Q: Which surface of the target, small archaeal modifier protein 3 from Methanosarcinales, does this nanobody cover?

Target: MATVTVKLFANLREQAGKAKIEADGHDLKEVLNWLIEKHDGLEELIFDSKGLHPFIHVMVNGISVKDKDGLETILNDGDEIALFPPVSGG

Starting nanobody: EVQLVESGGGLVQPGGSLTLSCAASGFTVSNYIMAWYRQAPGKKRELVAAIDPDGDFYYMDSVKGRFTISRDNAKNSVYLQMNSLRAEDTAVYYCARFTSDPDDTISWGQGTLVTVSS

In silico complex, binder last:
């Protein structure tokens, strides 16, 4: 439904081989499900057995989805989704 | 222990500039995603800018072209250069470190107030 931009950082970008991906979806869940289907290895970085991985930081236009409707967050054309993975220190 | 200490906030007129600094200790800033958040009264805390270990940047749309995040590894510090400030930029600005700790997914500083007022 909406056309959005997904920005991937750190090991998410490395795993996908791209920093920026255009996607379509009605809500965050649709976009993330599409993303993991198209890019091997992203699923276990983004999700755990209970939903979104607790260590991933997912922002829609700079606002954490924890402060919105989580996976049910409705998307609009031109929205920007930023994914920041958990990063292990050295 | 992990500490993040912000400085550089203050009162500035619209169109002015400020540089925020975040001095970090207890960890190496270049190993983490480092970020600036802000929170205006009555609003949710929002991500303003971030820099990842590879040096790639994130900026919220409303600050692109006006704000610049940077990192000085020798001083173990992160900066936010804010230019062309607007009244809407008035907020407490927080330095943040994203972590892999399930009990503490973000390390926060105490915040520095930026007031943009004519």
């Amino acid at each position: 439904m909406a056309t959005v931009t997904v920005k991937l950082f750190a090991n998410l970008r490395e795993q996908a081989g791209k920093a920026k991906i255009e996607a379509d979806g009605h809500d965050l869940k649709e976009v993330l499900n599409w993303l993991i289907e198209k890019h091997d290895g992203l699923e276990e970085l983004i999700f755990d057995s209970k939903g979104l991985h607790p260590f991933i930081h997912v922002m829609v236009n700079g606002i954490s989805v924890k402060d919105k409707d989580g996976l049910e967050t409705i998307l609009n054309d031109g929205d920007e989704i930023a994914l920041f993975p958990p990063v292990s220190g050295g | 222990e992990v500490q993040l200490v912000e400085s550089g906030g203050g009162l500035v007129q619209p169109g002015g500039s400020l540089t925020l600094s975040c001095a970090a200790s207890g960890f190496t800033v270049s190993n983490y995603i480092m970020a600036w958040y802000r929170q205006a009264p009555g609003k949710k805390r929002e991500l303003v800018a971030a820099i990842d270990p590879d040096g790639d940047f994130y900026y919220m749309d409303s600050v692109k072209g006006r704000f610049t995040i940077s990192r000085d590894n020798a001083k173990n510090s992160v900066y936010l250069q804010m230019n062309s400030l607007r009244a809407e930029d008035t907020a407490v600005y927080y330095c943040a470190r994203f972590t892999s700790d399930p009990d503490d997914t973000i390390s926060w500083g105490q915040g520095t107030l930026v007031t943009v007022s004519s």

A: It covers a largely hydrophobic sheet face, including the target's Phe9, His57, Met59 and Phe84, bordered by helical Arg13 and the C-terminal tail. All structures and binding outcomes here are computed, not measured. Numbering is sequential along each chain.

Q: Can I order the binder mutations Ser100Asn and Ile106Tyr without worrying about losing binding?

A: No, binding is predicted to drop. In CDR3, Ser100 grazes the target and Ile106 rests against target His57. The larger replacements may crowd this patch, but the variant has no reliable pose to check.

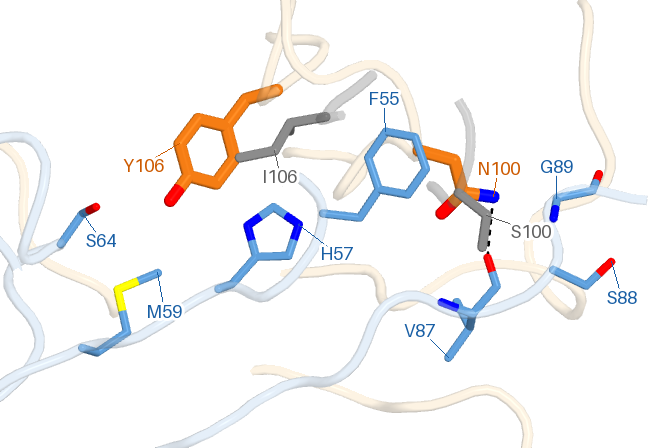
Ser100Asn and Ile106Tyr near target Phe55, His57 and Val87, with old side chains gray, new ones orange and target residues blue. Here and below, any dashes link polar atoms that lie close in one sampled model; the text counts only contacts that most of the models share.

Q: True or false: Phe57Trp with Tyr58Asn would outperform the starting design.

A: False, it is predicted to fall far short, with no dependable pose. In CDR2, Phe57 only brushes the target, but Tyr58 covers target Phe9, Ala82 and Phe84. A small, polar asparagine probably cannot replace that ring.

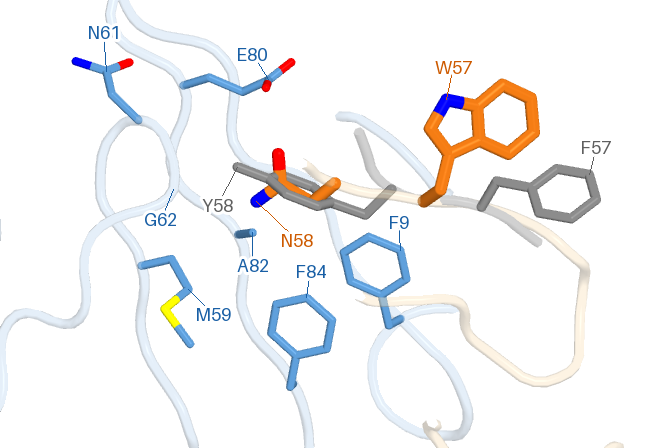
Phe57Trp and Tyr58Asn near target Phe9, Ala82 and Phe84.

Q: Give me a call on Phe57Thr with Thr105Trp: keep, cut, or indifferent?

A: Cut; predicted binding worsens. Both original residues make only glancing contact, and the variant cannot be placed confidently, so the contacts leave this loss unexplained.

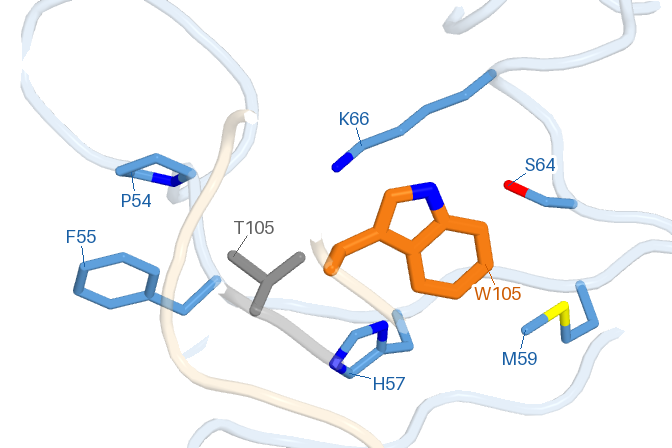
Thr105Trp near target Pro54, His57 and Lys66.

Q: True or false: Asp52Trp with Asp101Trp weakens the binder.

A: True, modelled binding is much weaker, and the pose uncertain. Asp52 in CDR2 hydrogen-bonds to the target's Ala10 backbone and pairs with its Arg13, while binder Asp101 hardly touches. Tryptophan forfeits that salt bridge and may not fit.

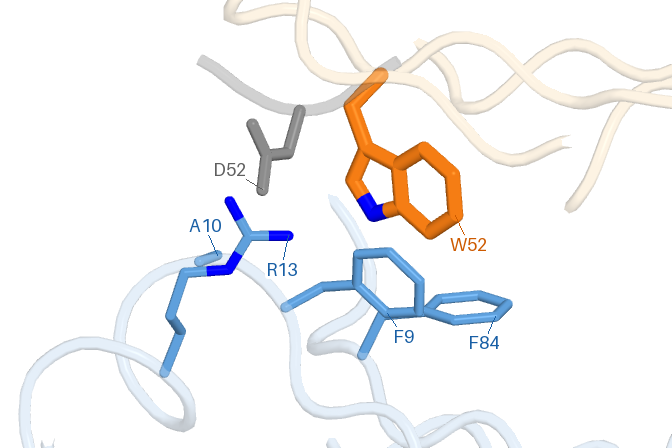
Asp52Trp near target Phe9, Ala10 and Arg13.

Q: What is the net effect of Asp54Gln with Phe98His?

A: A large predicted gain, making this the best design so far. Binder Asp54 pairs with target Arg13 but sits near negative Glu14; neutral glutamine hydrogen-bonds to that glutamate instead, plausibly relieving repulsion. In CDR3, His98 keeps phenylalanine's contacts with target His57 and Phe84. This round cannot divide the credit.

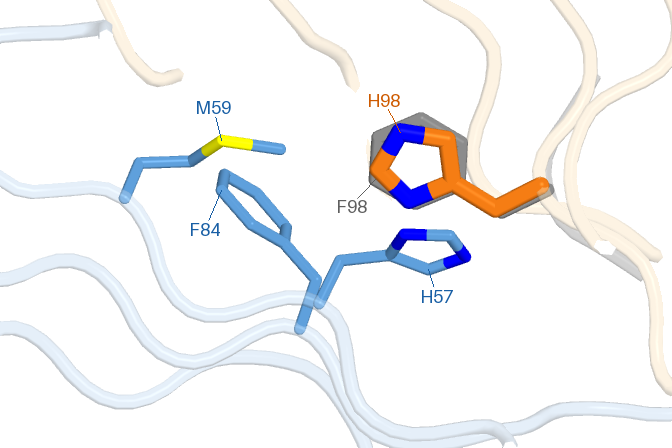
Phe98His near target His57, Met59 and Phe84.

Q: Does adding Pro102Glu make this a weaker binder?

A: No, a stronger one in the prediction, so it carries forward. Proline in CDR3 leans on target Phe55, whereas glutamate finds no steady partner. Target Val87 gains packing from binder Pro53 but loses a hydrogen bond from binder Ser100. These contacts don't clearly explain the gain.

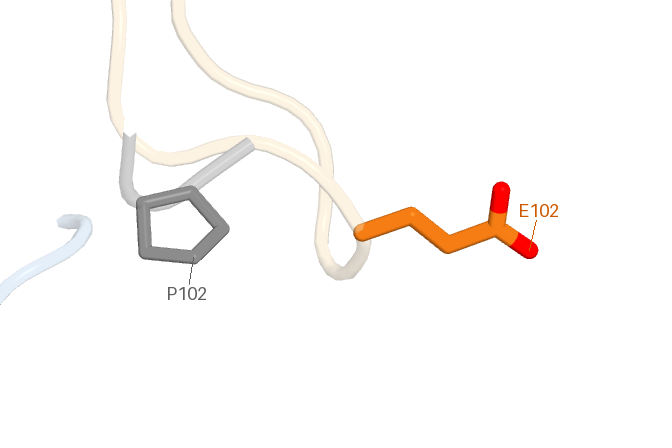
Pro102Glu, with the old binder laid onto the new pose and no target residue close enough to draw.

Q: Can I order Asp52Asn with Asp101Gly without risking binding?

A: No, expect a steep drop; no convincing pose emerges. Binder Asp52 bonds to the target's Ala10 backbone, and binder Asp101 now bonds to target Ser88. Glycine removes the latter side chain and may loosen CDR3, while asparagine removes a charge near target Arg13.

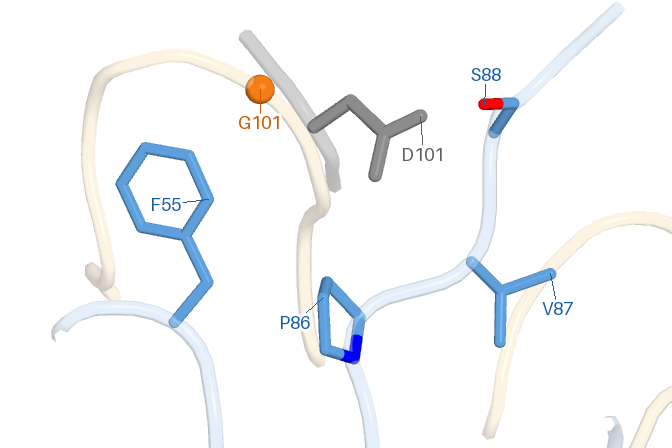
Asp101Gly laid onto the earlier pose, near target Pro86, Val87 and Ser88.

Q: True or false: Asp56Tyr with Asp101Tyr would outperform the best design so far.

A: True, it is predicted to bind better, and both mutations stay. In CDR2, Tyr56 trades a salt bridge to target Arg13 for packing across Phe9 as well as that arginine. Binder Tyr101 lies along the target's tail from Pro86 to Ser88, hydrogen-bonding to target Asn11 and the Val87 backbone. Both rings plausibly help by covering more surface.

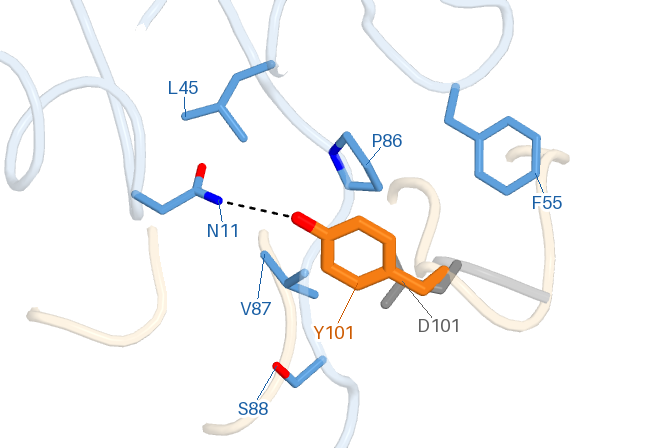
Asp101Tyr near target Asn11, Pro86, Val87 and Ser88.

Q: Keep, cut, or indifferent on Asn31Asp with Tyr56Asp?

A: Cut; computed binding worsens. In CDR1, residue 31 shifts its hydrogen bond from target Gly89 to Gly90. Binder Asp56 leaves target Phe9 and regains the Arg13 salt bridge, while binder Asp52 loses its own. Exchanging bridges may not repay the lost packing.

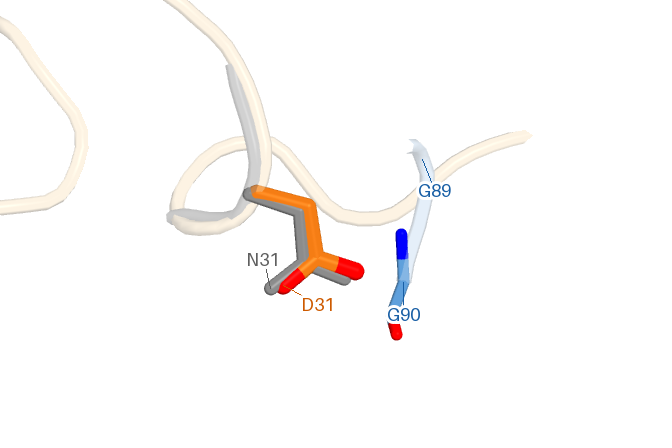
Asn31Asp near target Gly89 and Gly90.

Q: True or false: Tyr56Arg with Asp104Glu weakens the binder.

A: True, predicted binding falls sharply, without a trustworthy pose. Arginine would put positive charge beside target Arg13, where tyrosine packs, so repulsion is plausible. Lengthening binder Asp104 could also disturb its fit against target Phe55.

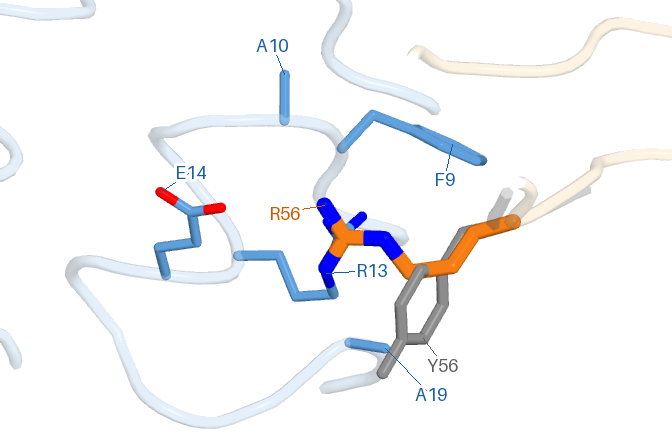
Tyr56Arg laid onto the earlier pose, near target Phe9 and Arg13.

Q: What is the net effect of Tyr58Asn with Thr99Val?

A: A large predicted loss, with the pose unresolved. The binder again loses its ring over target Phe9, Ala82 and Phe84. Valine also lacks the hydroxyl with which CDR3's Thr99 bonds to the target's Phe55 backbone. Either could matter.

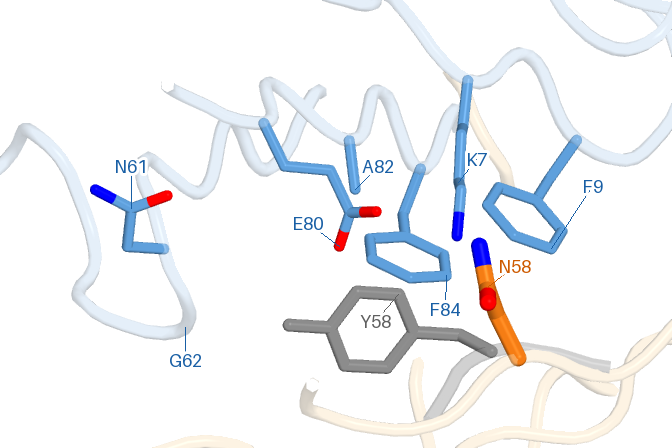
Tyr58Asn laid onto the earlier pose, near target Phe9, Ala82 and Phe84.

Q: Does Tyr56Asp with His98Phe make a weaker binder?

A: Yes, far weaker as modelled. Binder residue 56 again leaves target Phe9, although Phe98 touches target His57 in addition to Phe84. The drop exceeds that in the other Tyr56Asp round, hinting that histidine suits position 98 better.

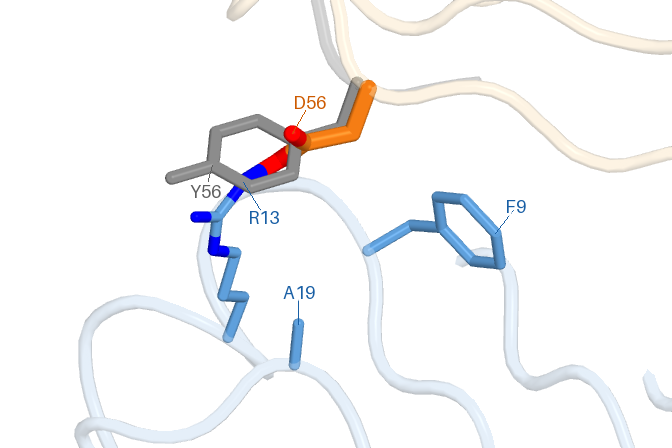
Tyr56Asp near target Phe9, Arg13 and Ala19.

Q: Can I order Asp52Glu without losing binding?

A: Yes, binding is expected to hold steady, though Asp52 stays. Glutamate gives up contact with target Phe9 but preserves the Ala10 backbone bond and Arg13 salt bridge, suggesting that these matter more than side-chain length.

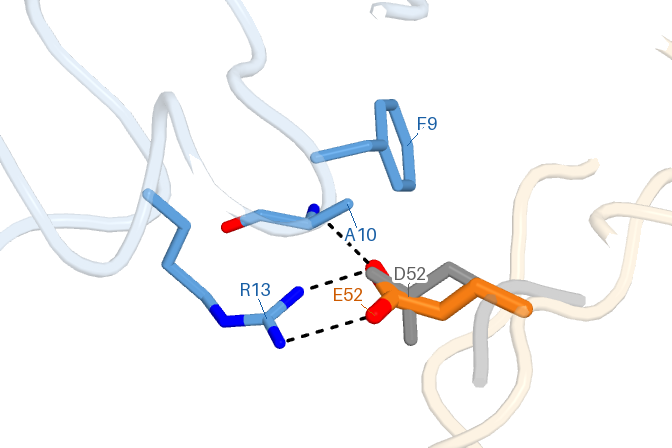
Asp52Glu near target Phe9, Ala10 and Arg13.

Q: True or false: Tyr56Trp with Thr99Met would beat the best design so far.

A: False, it is predicted to underperform. Tryptophan keeps target Arg13 but misses Phe9. Methionine packs against target Phe55 and His57 but loses threonine's bond to the Phe55 backbone. Added bulk apparently doesn't compensate.

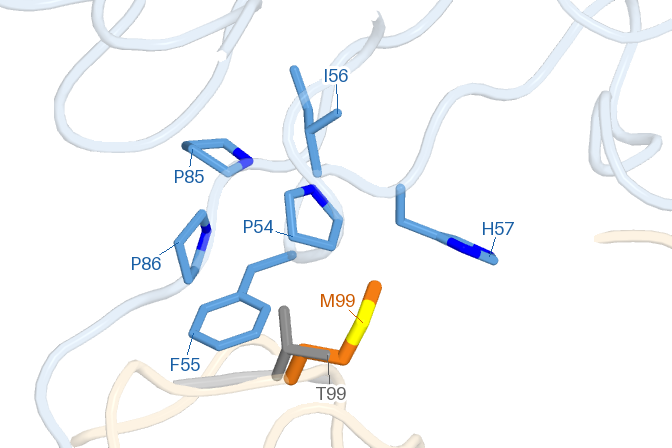
Thr99Met near target Phe55, His57 and Pro86.

Q: What's your call on Asp52Gly with Tyr56Ser?

A: Cut; predicted binding is far worse, and no credible pose remains. Both original side chains engage target Phe9 and Arg13, so shrinking them together probably strips away much of CDR2's grip.

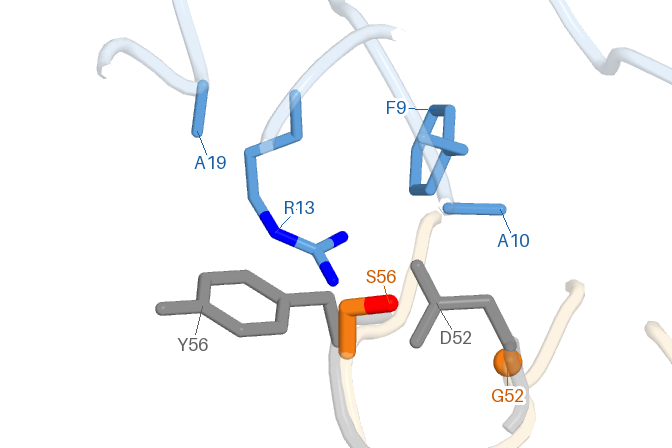
Asp52Gly and Tyr56Ser laid onto the earlier pose, near target Phe9, Ala10 and Arg13.

Q: True or false: Tyr32His with Tyr56Leu weakens the binder.

A: False; computed binding barely shifts, and neither is adopted. In CDR1, His32 keeps target Gly89 but loses Val87. Leucine leaves target Arg13 yet packs against Phe9 and Ala19, suggesting that a nonaromatic hydrophobic residue can serve here.

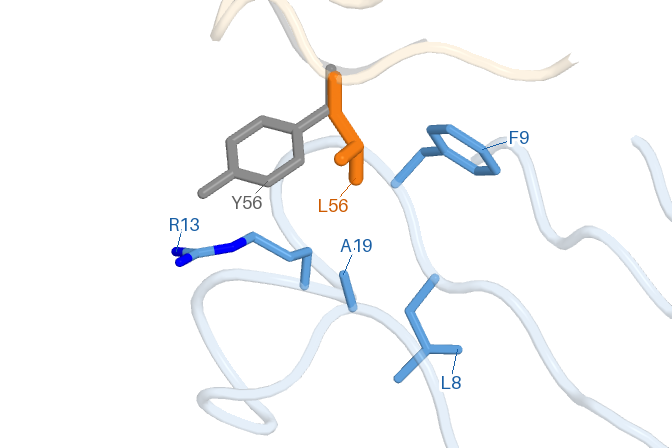
Tyr56Leu near target Phe9, Arg13 and Ala19.

Q: What is the net effect of Asp52Trp with Tyr101Trp?

A: A heavy predicted loss, with no settled pose. The binder loses the carboxylate holding target Ala10 and Arg13, and the hydroxyl reaching target Asn11. Either bulky replacement might also clash.

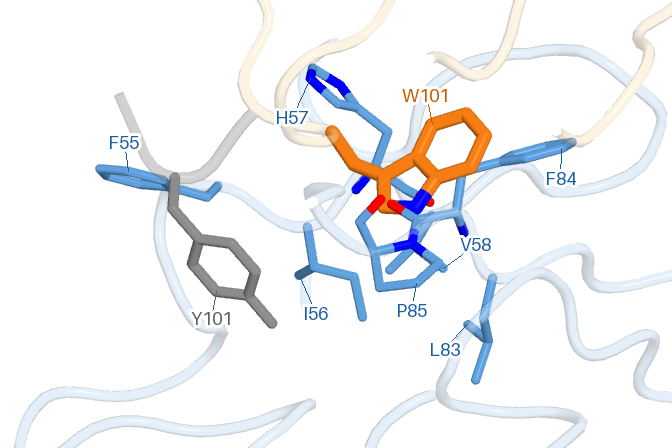
Tyr101Trp laid onto the earlier pose, near target Phe55, His57 and Phe84.

Q: Does His98Tyr make a weaker binder?

A: Yes, it is predicted to be much weaker. Tyrosine touches target His57 as well as Phe84, but binder Tyr101 loses its bond to target Asn11. Perhaps the larger ring displaces CDR3, which would also fit phenylalanine's poorer showing.

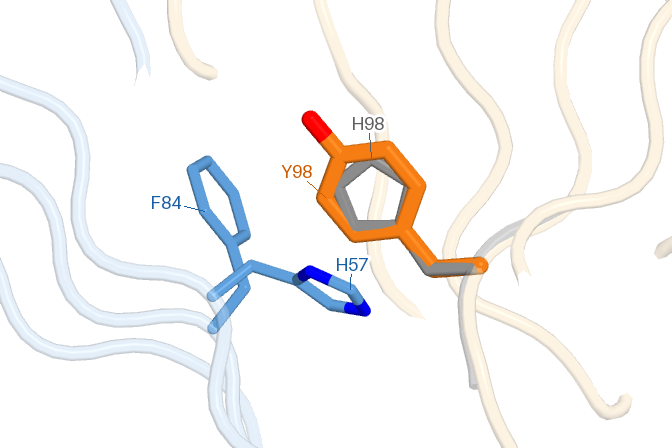
His98Tyr near target His57 and Phe84.

Q: Can I order Phe57Ile without sacrificing binding?

A: Yes, predicted binding holds level, so the design stays unchanged. Either side chain merely skims target Phe9, probably contributing little.

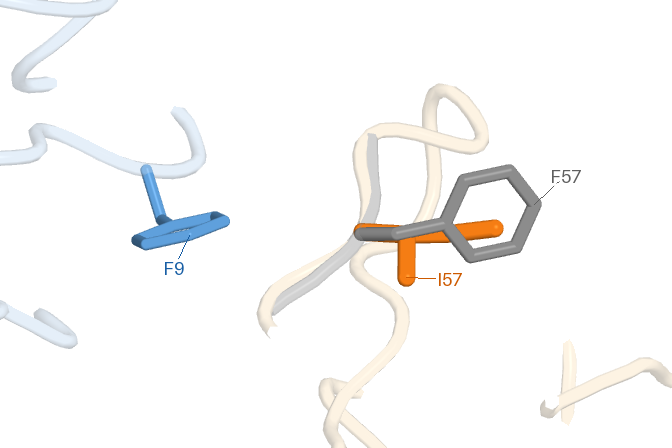
Phe57Ile near target Phe9.

Q: Which design is best overall?

A: The one carrying Asp54Gln, Asp56Tyr, Phe98His, Asp101Tyr and Pro102Glu. It has a confidently modelled interface and is predicted to bind far better than the start.

Its sequence: EVQLVESGGGLVQPGGSLTLSCAASGFTVSNYIMAWYRQAPGKKRELVAAIDPQGYFYYMDSVKGRFTISRDNAKNSVYLQMNSLRAEDTAVYYCARHTSYEDDTISWGQGTLVTVSS

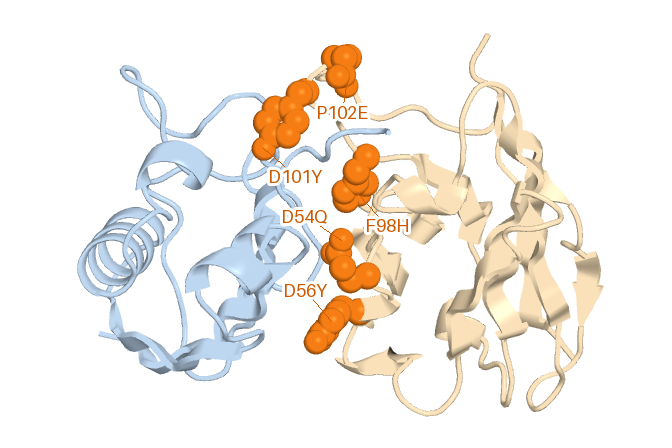
The final complex, with the target pale blue, the binder pale orange and side chains that differ from the start as orange spheres.

Q: What does this target want from a binder?

A: The predictions favor hydrophobic cover for its sheet, edged with hydrogen bonds. In CDR2, that means tyrosine at 58, tyrosine or perhaps leucine at 56 against target Phe9, and an acid at 52 for target Ala10 and Arg13. In CDR3, they favor histidine at 98 against target Phe84, threonine at 99 for backbone bonding, and tyrosine at 101 along the tail. They also lean toward neutral glutamine at binder position 54 and, less explicably, glutamate at 102. Many of these preferences are inferred from paired mutations.

They argue against larger rings at binder position 98, charged or tiny residues at 56, tryptophan or glycine at 52, and removing the ring at 58.